The target is a DUF2470 domain-containing protein from Chloroflexota.

Target sequence: MCTMIAERASIQGSGKTEKAWISIDSCDIYYDHPDHVDSEHAITLSFSNQIDPINSRISLELTPESAKEIITKIKAALSKGDSLER

Starting antibody Fv, numbered sequentially along each chain: VH: QVQLQESGPGLVKPSETLSLTCTVSGGSLLSRDYGLGWIRQPPGKGLEWIGSIYRRGRTNYNPSLKSRVTISVDTSKNQFSLKMNSMTAADTAVYYCARIFIYLNPYNVNIPYELFDYWGQGTLVTVSS VL: QSALTQPPSVSGAPGQRVAISCTGSSANIGAGFGVHWYQQLPRTAPKLLIYGNNIRLSGVPDRFSGSQSGTSASLVITGLQPEDEADYFCQSTESSTGRLVFGTGTKVTVL

The predicted pose of the binder on its target:
Amino acid sequence: MCTMIAERASIQGSGKTEKAWISIDSCDIYYDHPDHVDSEHAITLSFSNQIDPINSRISLELTPESAKEIITKIKAALSKGDSLER
Amino acid sequence: QVQLQESGPGLVKPSETLSLTCTVSGGSLLSRDYGLGWIRQPPGKGLEWIGSIYRRGRTNYNPSLKSRVTISVDTSKNQFSLKMNSMTAADTAVYYCARIFIYLNPYNVNIPYELFDYWGQGTLVTVSS
Amino acid sequence: QSALTQPPSVSGAPGQRVAISCTGSSANIGAGFGVHWYQQLPRTAPKLLIYGNNIRLSGVPDRFSGSQSGTSASLVITGLQPEDEADYFCQSTESSTGRLVFGTGTKVTVL
């Protein structure tokens, strides 16, 4: 059975393209075959702005292990940031 | 900027095979976000989707044309092609290549929108008797 | 059977409002597949005008607007201008096959 695995996060942020910073409000998270990473499967993060999807796409392909490492380090950074506000 | 340009013969004899090539410049050929398609328009008439090609070689064809149509891609040349067998006078049309932008419905990730964001200028193909 | 239905023509004087309907079914527009609109000026290729029901492509005047309800969609041109005289096509996707389907086309005439 070929089922696309996709999750969506509603976010608020900006991302830098080659030309400019763009506003982003959505991230689609795919688990399937990558196009640009030598791995059978990957996590793809596709950031966009739903007001203008054509002009607001930033994408990353990560090995599953790299995705797990980024999750771990994001959690660590947020924890350290909470400590500074106390 | 993305540009698409059709090339191929403008005249085809009945029963022969049409072969067109589209060269894509200034952007991605195929990806999660982009597919490629062929559309035709008989003189004075509406637009008819012929077929599309997507990443990993997946194709989708108009059922009324499927038995005669093959779409393929050559990533090394940034080109994709249309072959249509058994041409008749009814196949006389302007043939367009176009890029497909793909994004998921804002309210349902399971529903992809697909639309043609860049079009070639078109090439008239006449099937002469 | 798979085409989206549009009126063959609509007309208006400069400054007036015209609306172009795009009638689909529960198998395309009604299933949540978006409606996209193309403008085709005489002897030119179509170009994208509105996508995702109501998003204007950059550079498209705000007198063009799109909407979708149920199994139908509409393109509205307010403040009609002579350069708006063109053919307009809607487009969507059929849910069961993934095929891309165009509307029958509407000629807008500016009087």

Every structure and binding outcome described here is a computational prediction, not an experimental measurement.

The first candidate, VH R32L/Y103W/L104N with VL Y51G, is strongly disfavored by the calculation relative to the starting design, our initial template. There, VH Arg32 makes a salt bridge to target Asp32, VH Tyr103 and Leu104 rest on target Pro53 and Tyr30 respectively, and VL Tyr51 hydrogen-bonds to target Asp52 and the Ile54 backbone. The mutant cannot be placed reliably, and no single mutation can be blamed.

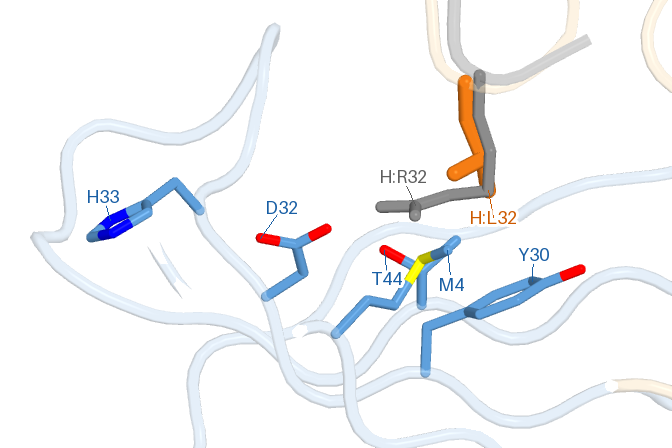
VH R32L near target Tyr30, Asp32 and Thr44, with the old side chain gray, the new one orange and target residues blue. Dashes in these pictures mark polar contacts in a single prediction; the text goes by what most predictions agree on, which may be fewer bonds.

VH R55N/P106L is expected to be a much weaker binder. In the template, VH Arg55 pairs with target Asp32 and Asp35, and the VH Pro106 backbone hydrogen-bonds to target Arg8. Removing a positive charge beside the acidic residues is a plausible cost, but there is no dependable model of the new complex.

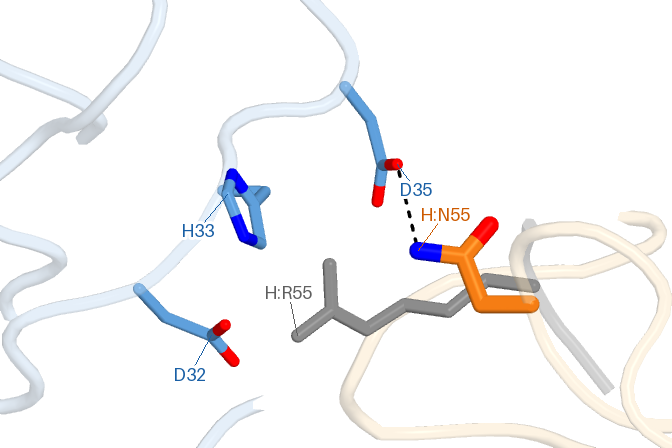
VH R55N beside target Asp32, His33 and Asp35.

VH D33S/R55I/Y103R/L104F is expected to reduce affinity sharply. It removes the VH Arg55 charge and the salt bridge from VH Asp33 to target Arg57, while altering the side chains against target Pro53 and Tyr30. Its binding geometry is too uncertain to assign new contacts.

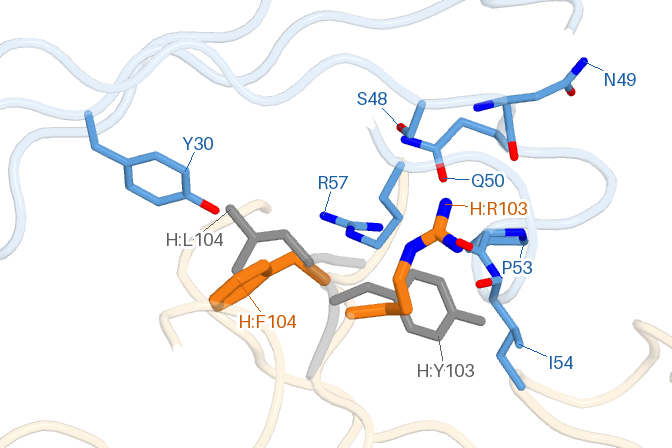
VH L104F and Y103R, laid onto the earlier design's pose, near target Tyr30, Pro53 and Arg57.

VH N105S with VL G98R is favored by the calculation and becomes the template. VH Ser105 makes the same backbone hydrogen bond to target Arg8 as the asparagine did, and VL position 98 has no persistent target contact before or after. The contacts do not explain the gain.

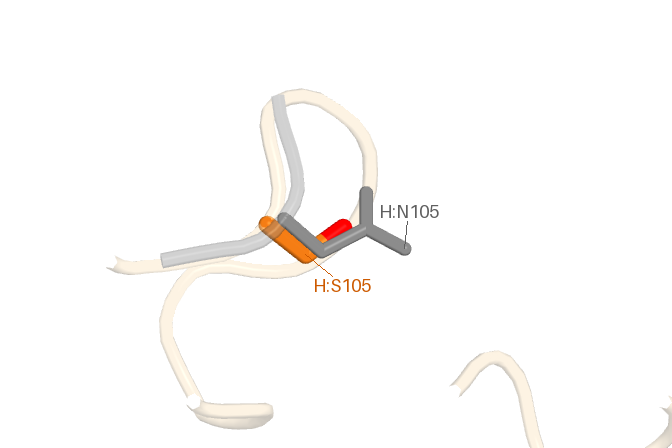
VH N105S, with no target residue close enough to draw.

VH L104Y leaves predicted affinity about the same and is not kept. Both residues lie against target Tyr30 and bond to Arg8 through the backbone. Tyrosine exchanges packing on target Asp28 for Met4, apparently an even trade.

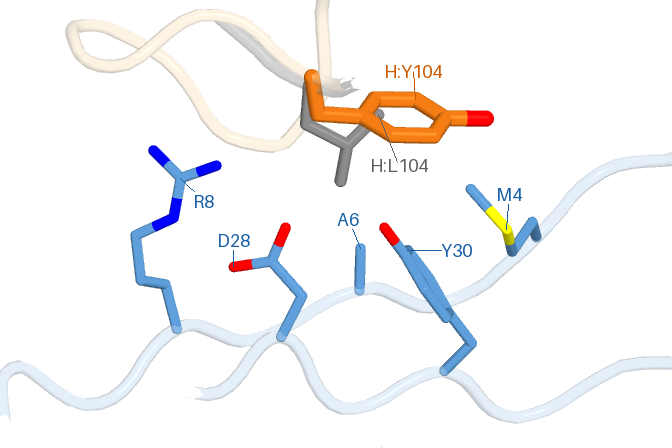
VH L104Y among target Met4, Arg8, Asp28 and Tyr30.

For VH D33T/R56Y, the prediction is a much weaker binder. VH Tyr56 still sits against target His33, as the arginine did, but neutral VH Thr33 only grazes target Arg57 and cannot form the salt bridge. VH Arg55 also loses its hold on target Asp35. The lost charge pairs probably matter, though the two mutations cannot be separated.

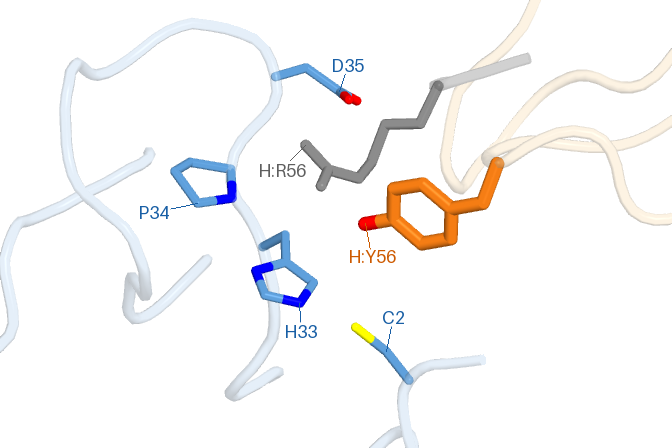
VH R56Y beside target His33, Pro34 and Asp35.

VH P106L on its own is disfavored. In the current template, the proline only brushes target Arg8 and Gln50. Leucine packs against that glutamine and makes a backbone hydrogen bond to the arginine, while the VH Arg32 backbone gains a bond to target Asp35. Added contacts do not explain a loss; perhaps proline's rigidity helps shape CDR-H3.

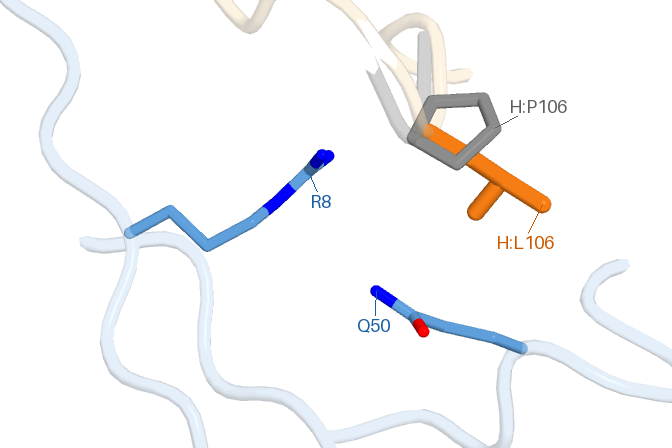
VH P106L with target Arg8 and Gln50.

VH Y107D/N110R with VL F33R/L57Y is expected to reduce affinity. VH Arg110 gains a hydrogen bond to the target Ala6 backbone, and VL Tyr57 turns a glancing contact with target Ile54 into packing. VH position 107 stays marginal and VL position 33 unengaged. Elsewhere, VH Arg32 gains hydrogen bonds and VH Arg55 loses packing against target Asp35, leaving no clear culprit.

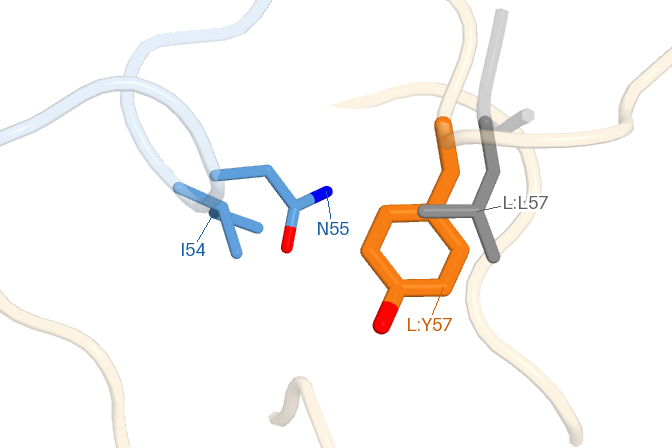
VL L57Y near target Ile54 and Asn55.

VH R55L is expected to be a weaker binder. Leucine still lies against target Asp35 but gives up the salt bridges to Asp32 and Asp35 and the hydrogen bond to the His33 backbone. A new bond from VH Arg56 to the target Pro34 backbone apparently cannot compensate, which suggests that this acidic patch needs a positive partner.

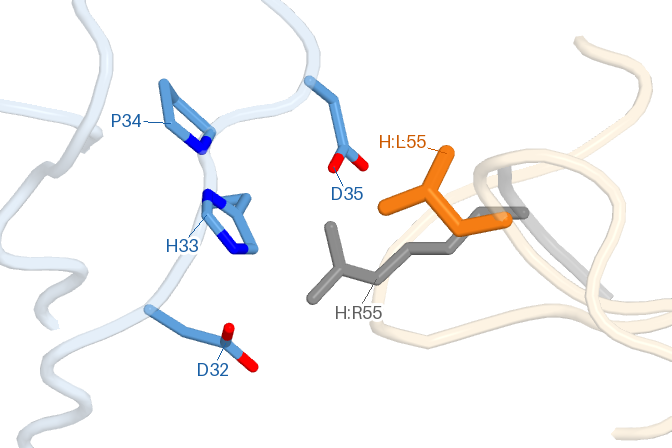
VH R55L beside target Asp32, His33, Pro34 and Asp35.

VH R32N is disfavored by the calculation. Arginine stretches across target Tyr30 and Thr44, hydrogen-bonds to that threonine and pairs with target Asp32. The shorter, neutral asparagine makes only faint contacts, so both reach and charge probably count here.

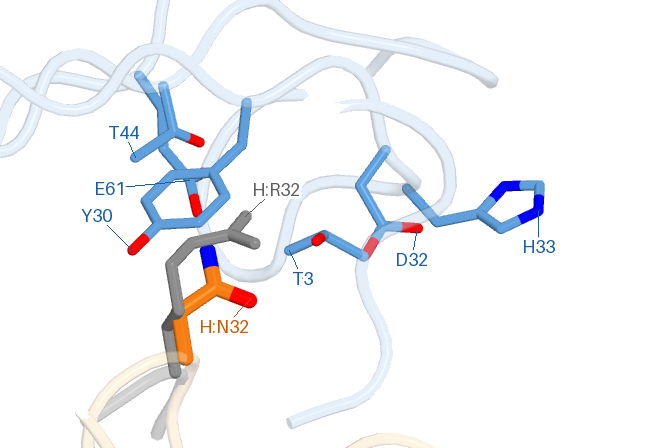
VH R32N near target Tyr30, Asp32 and Thr44.

With VH S31G, expected affinity is essentially unchanged, and the template stays. Serine and glycine both merely skim target Asp35, so the hydroxyl seems to contribute little.

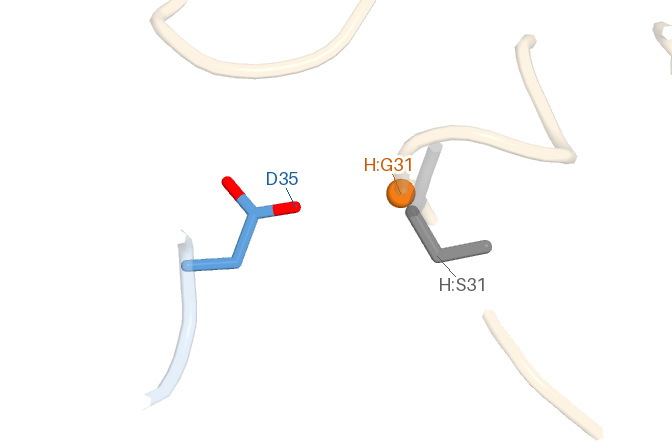
VH S31G next to target Asp35.

VH F101V is expected to enhance affinity and is carried forward. Phenylalanine contacts target Pro53, Ile54 and Arg57, whereas valine keeps only Ile54. However, VH Tyr103 now reaches target Ile54 too, and the VH Arg32 backbone bonds to target Asp35, although VH Arg55 loses its packing there. The smaller side chain may let neighboring residues settle better.

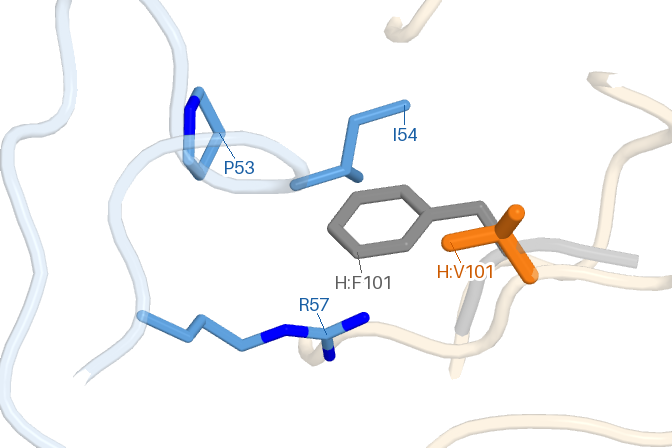
VH F101V with target Pro53, Ile54 and Arg57.

VH D33W/P112I comes out about level in the calculation and is not adopted. Tryptophan replaces the salt bridge to target Arg57 with broad packing over Tyr30, Thr44, Ser46, Arg57 and Ser59. VH Ile112 reaches target Met4, where proline had no steady contact, and VH Arg32 adds a bond to the target His33 backbone. These gains may just offset the lost charge pair.

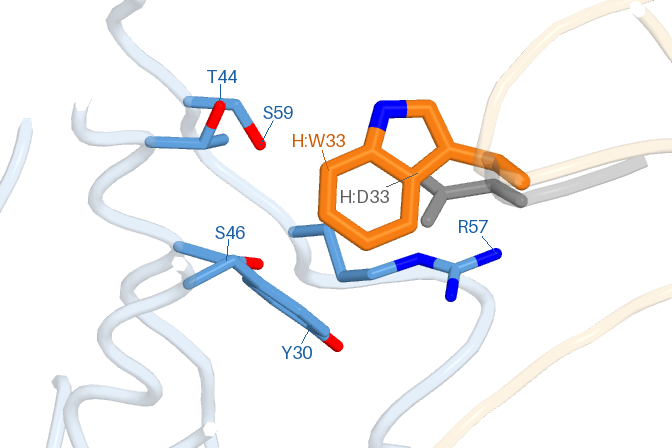
VH D33W over target Tyr30, Thr44, Ser46, Arg57 and Ser59.

VH S105P is strongly disfavored. The backbone hydrogen bond to target Arg8 survives, but VH Leu104 loses its packing on target Asp28, as does VH Val109 on target Ala6. Proline restricts the backbone far more than serine or asparagine does, and may distort the loop.

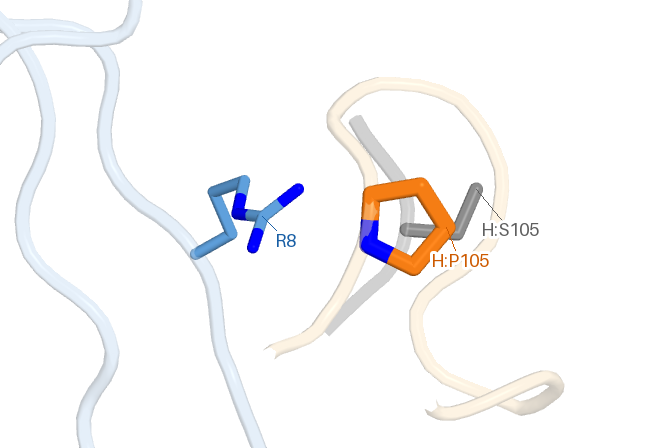
VH S105P beside target Arg8.

VH D33W/Y54H/Y107K/P112I is expected to be a stronger binder, and all four mutations enter the template. VH Trp33 again trades the salt bridge for broad packing, and VH Ile112 meets target Met4. Since that pair alone is neutral, VH Y54H, Y107K or both appear to tip the balance. The contacts do not show how: before and after, VH position 54 has no lasting contact and VH position 107 only grazes target Arg8.

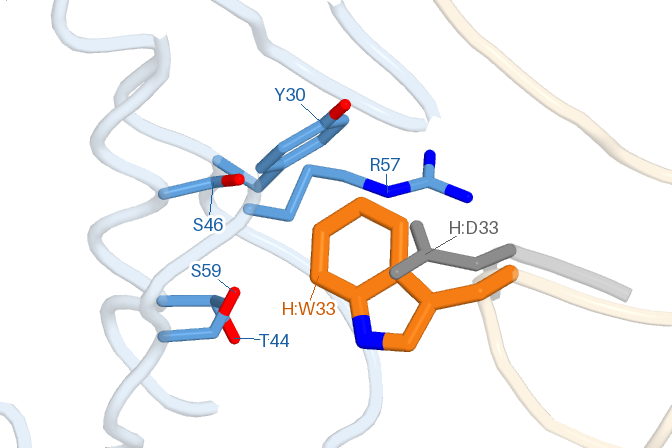
VH D33W in this combination, with target Tyr30, Thr44, Ser46, Arg57 and Ser59.

VH I112V makes no appreciable difference to predicted affinity, so isoleucine stays. The shorter valine scarcely reaches target Met4, suggesting that this packing contributes little.

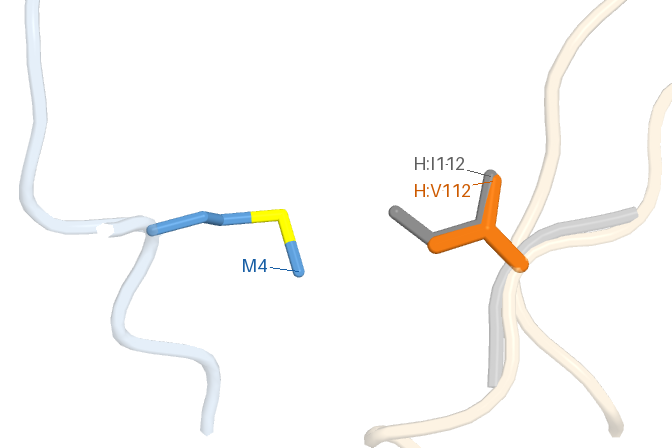
VH I112V next to target Met4.

VH W33D/Y34F is expected to reduce affinity. Aspartate restores the salt bridge to target Arg57 but surrenders tryptophan's wide footprint, while VH position 34 only brushes that arginine with either ring. Lost packing is the likelier cause, though the missing hydroxyl cannot be excluded.

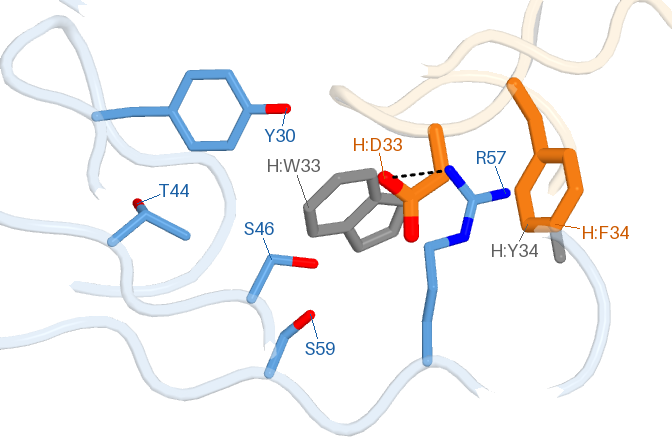
VH W33D and Y34F near target Tyr30, Thr44, Ser46, Arg57 and Ser59.

VH W33D/S105N is heavily disfavored by the calculation. VH Asp33 again exchanges broad packing for the salt bridge, and VH Asn105 keeps the backbone bond to target Arg8. The result fits a preference for tryptophan and serine in this template, but neither mutation is isolated, and the contacts do not explain the size of the drop.

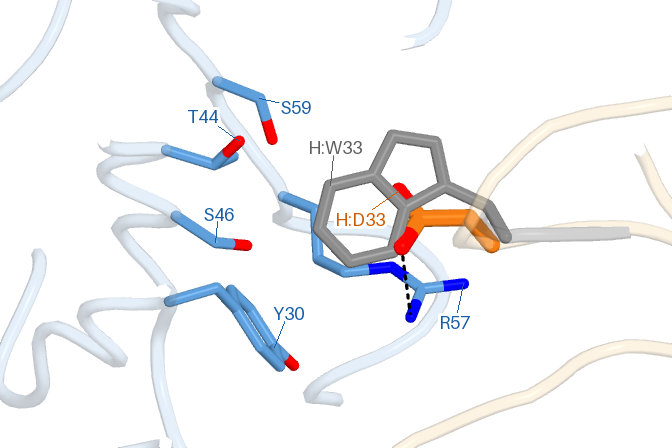
VH W33D facing target Tyr30, Thr44, Ser46, Arg57 and Ser59.

The best design overall carries VH D33W/Y54H/F101V/N105S/Y107K/P112I and VL G98R. Its interface is confidently modelled, and it is expected to be a much stronger binder than the start.

Final design: VH: QVQLQESGPGLVKPSETLSLTCTVSGGSLLSRWYGLGWIRQPPGKGLEWIGSIHRRGRTNYNPSLKSRVTISVDTSKNQFSLKMNSMTAADTAVYYCARIVIYLSPKNVNIIYELFDYWGQGTLVTVSS VL: QSALTQPPSVSGAPGQRVAISCTGSSANIGAGFGVHWYQQLPRTAPKLLIYGNNIRLSGVPDRFSGSQSGTSASLVITGLQPEDEADYFCQSTESSTRRLVFGTGTKVTVL

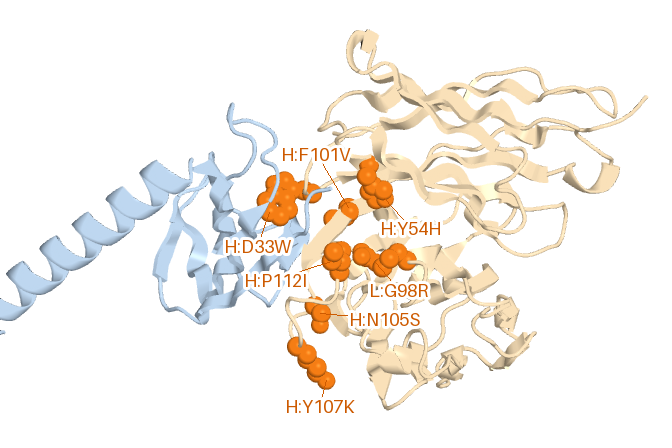
The final complex, with the target pale blue, the binder pale orange and side chains that differ from the start as orange spheres.

Against this target, the predictions favor long, positive side chains facing the acidic patch: VH Arg32 at target Asp32, and VH Arg55 at target Asp32 and Asp35. They favor a broad aromatic at VH position 33, spanning target Tyr30 and Arg57, at least alongside the accompanying mutations. Target Pro53 and Ile54 are covered by VH Tyr103 and VL Tyr51, with compact valine preferred to phenylalanine at VH position 101. Target Arg8 is held by the backbone of VH Leu104, Ser105 and Pro106, where loop shape seems to matter more than added contact.

The calculations tolerate VH S31G, L104Y and I112V. They argue against shorter, neutral replacements for either key arginine, proline at VH position 105 and leucine at VH position 106. Small polar residues at VH position 33 that offer neither a salt bridge nor broad packing also look unfavorable, although they appear only in combinations.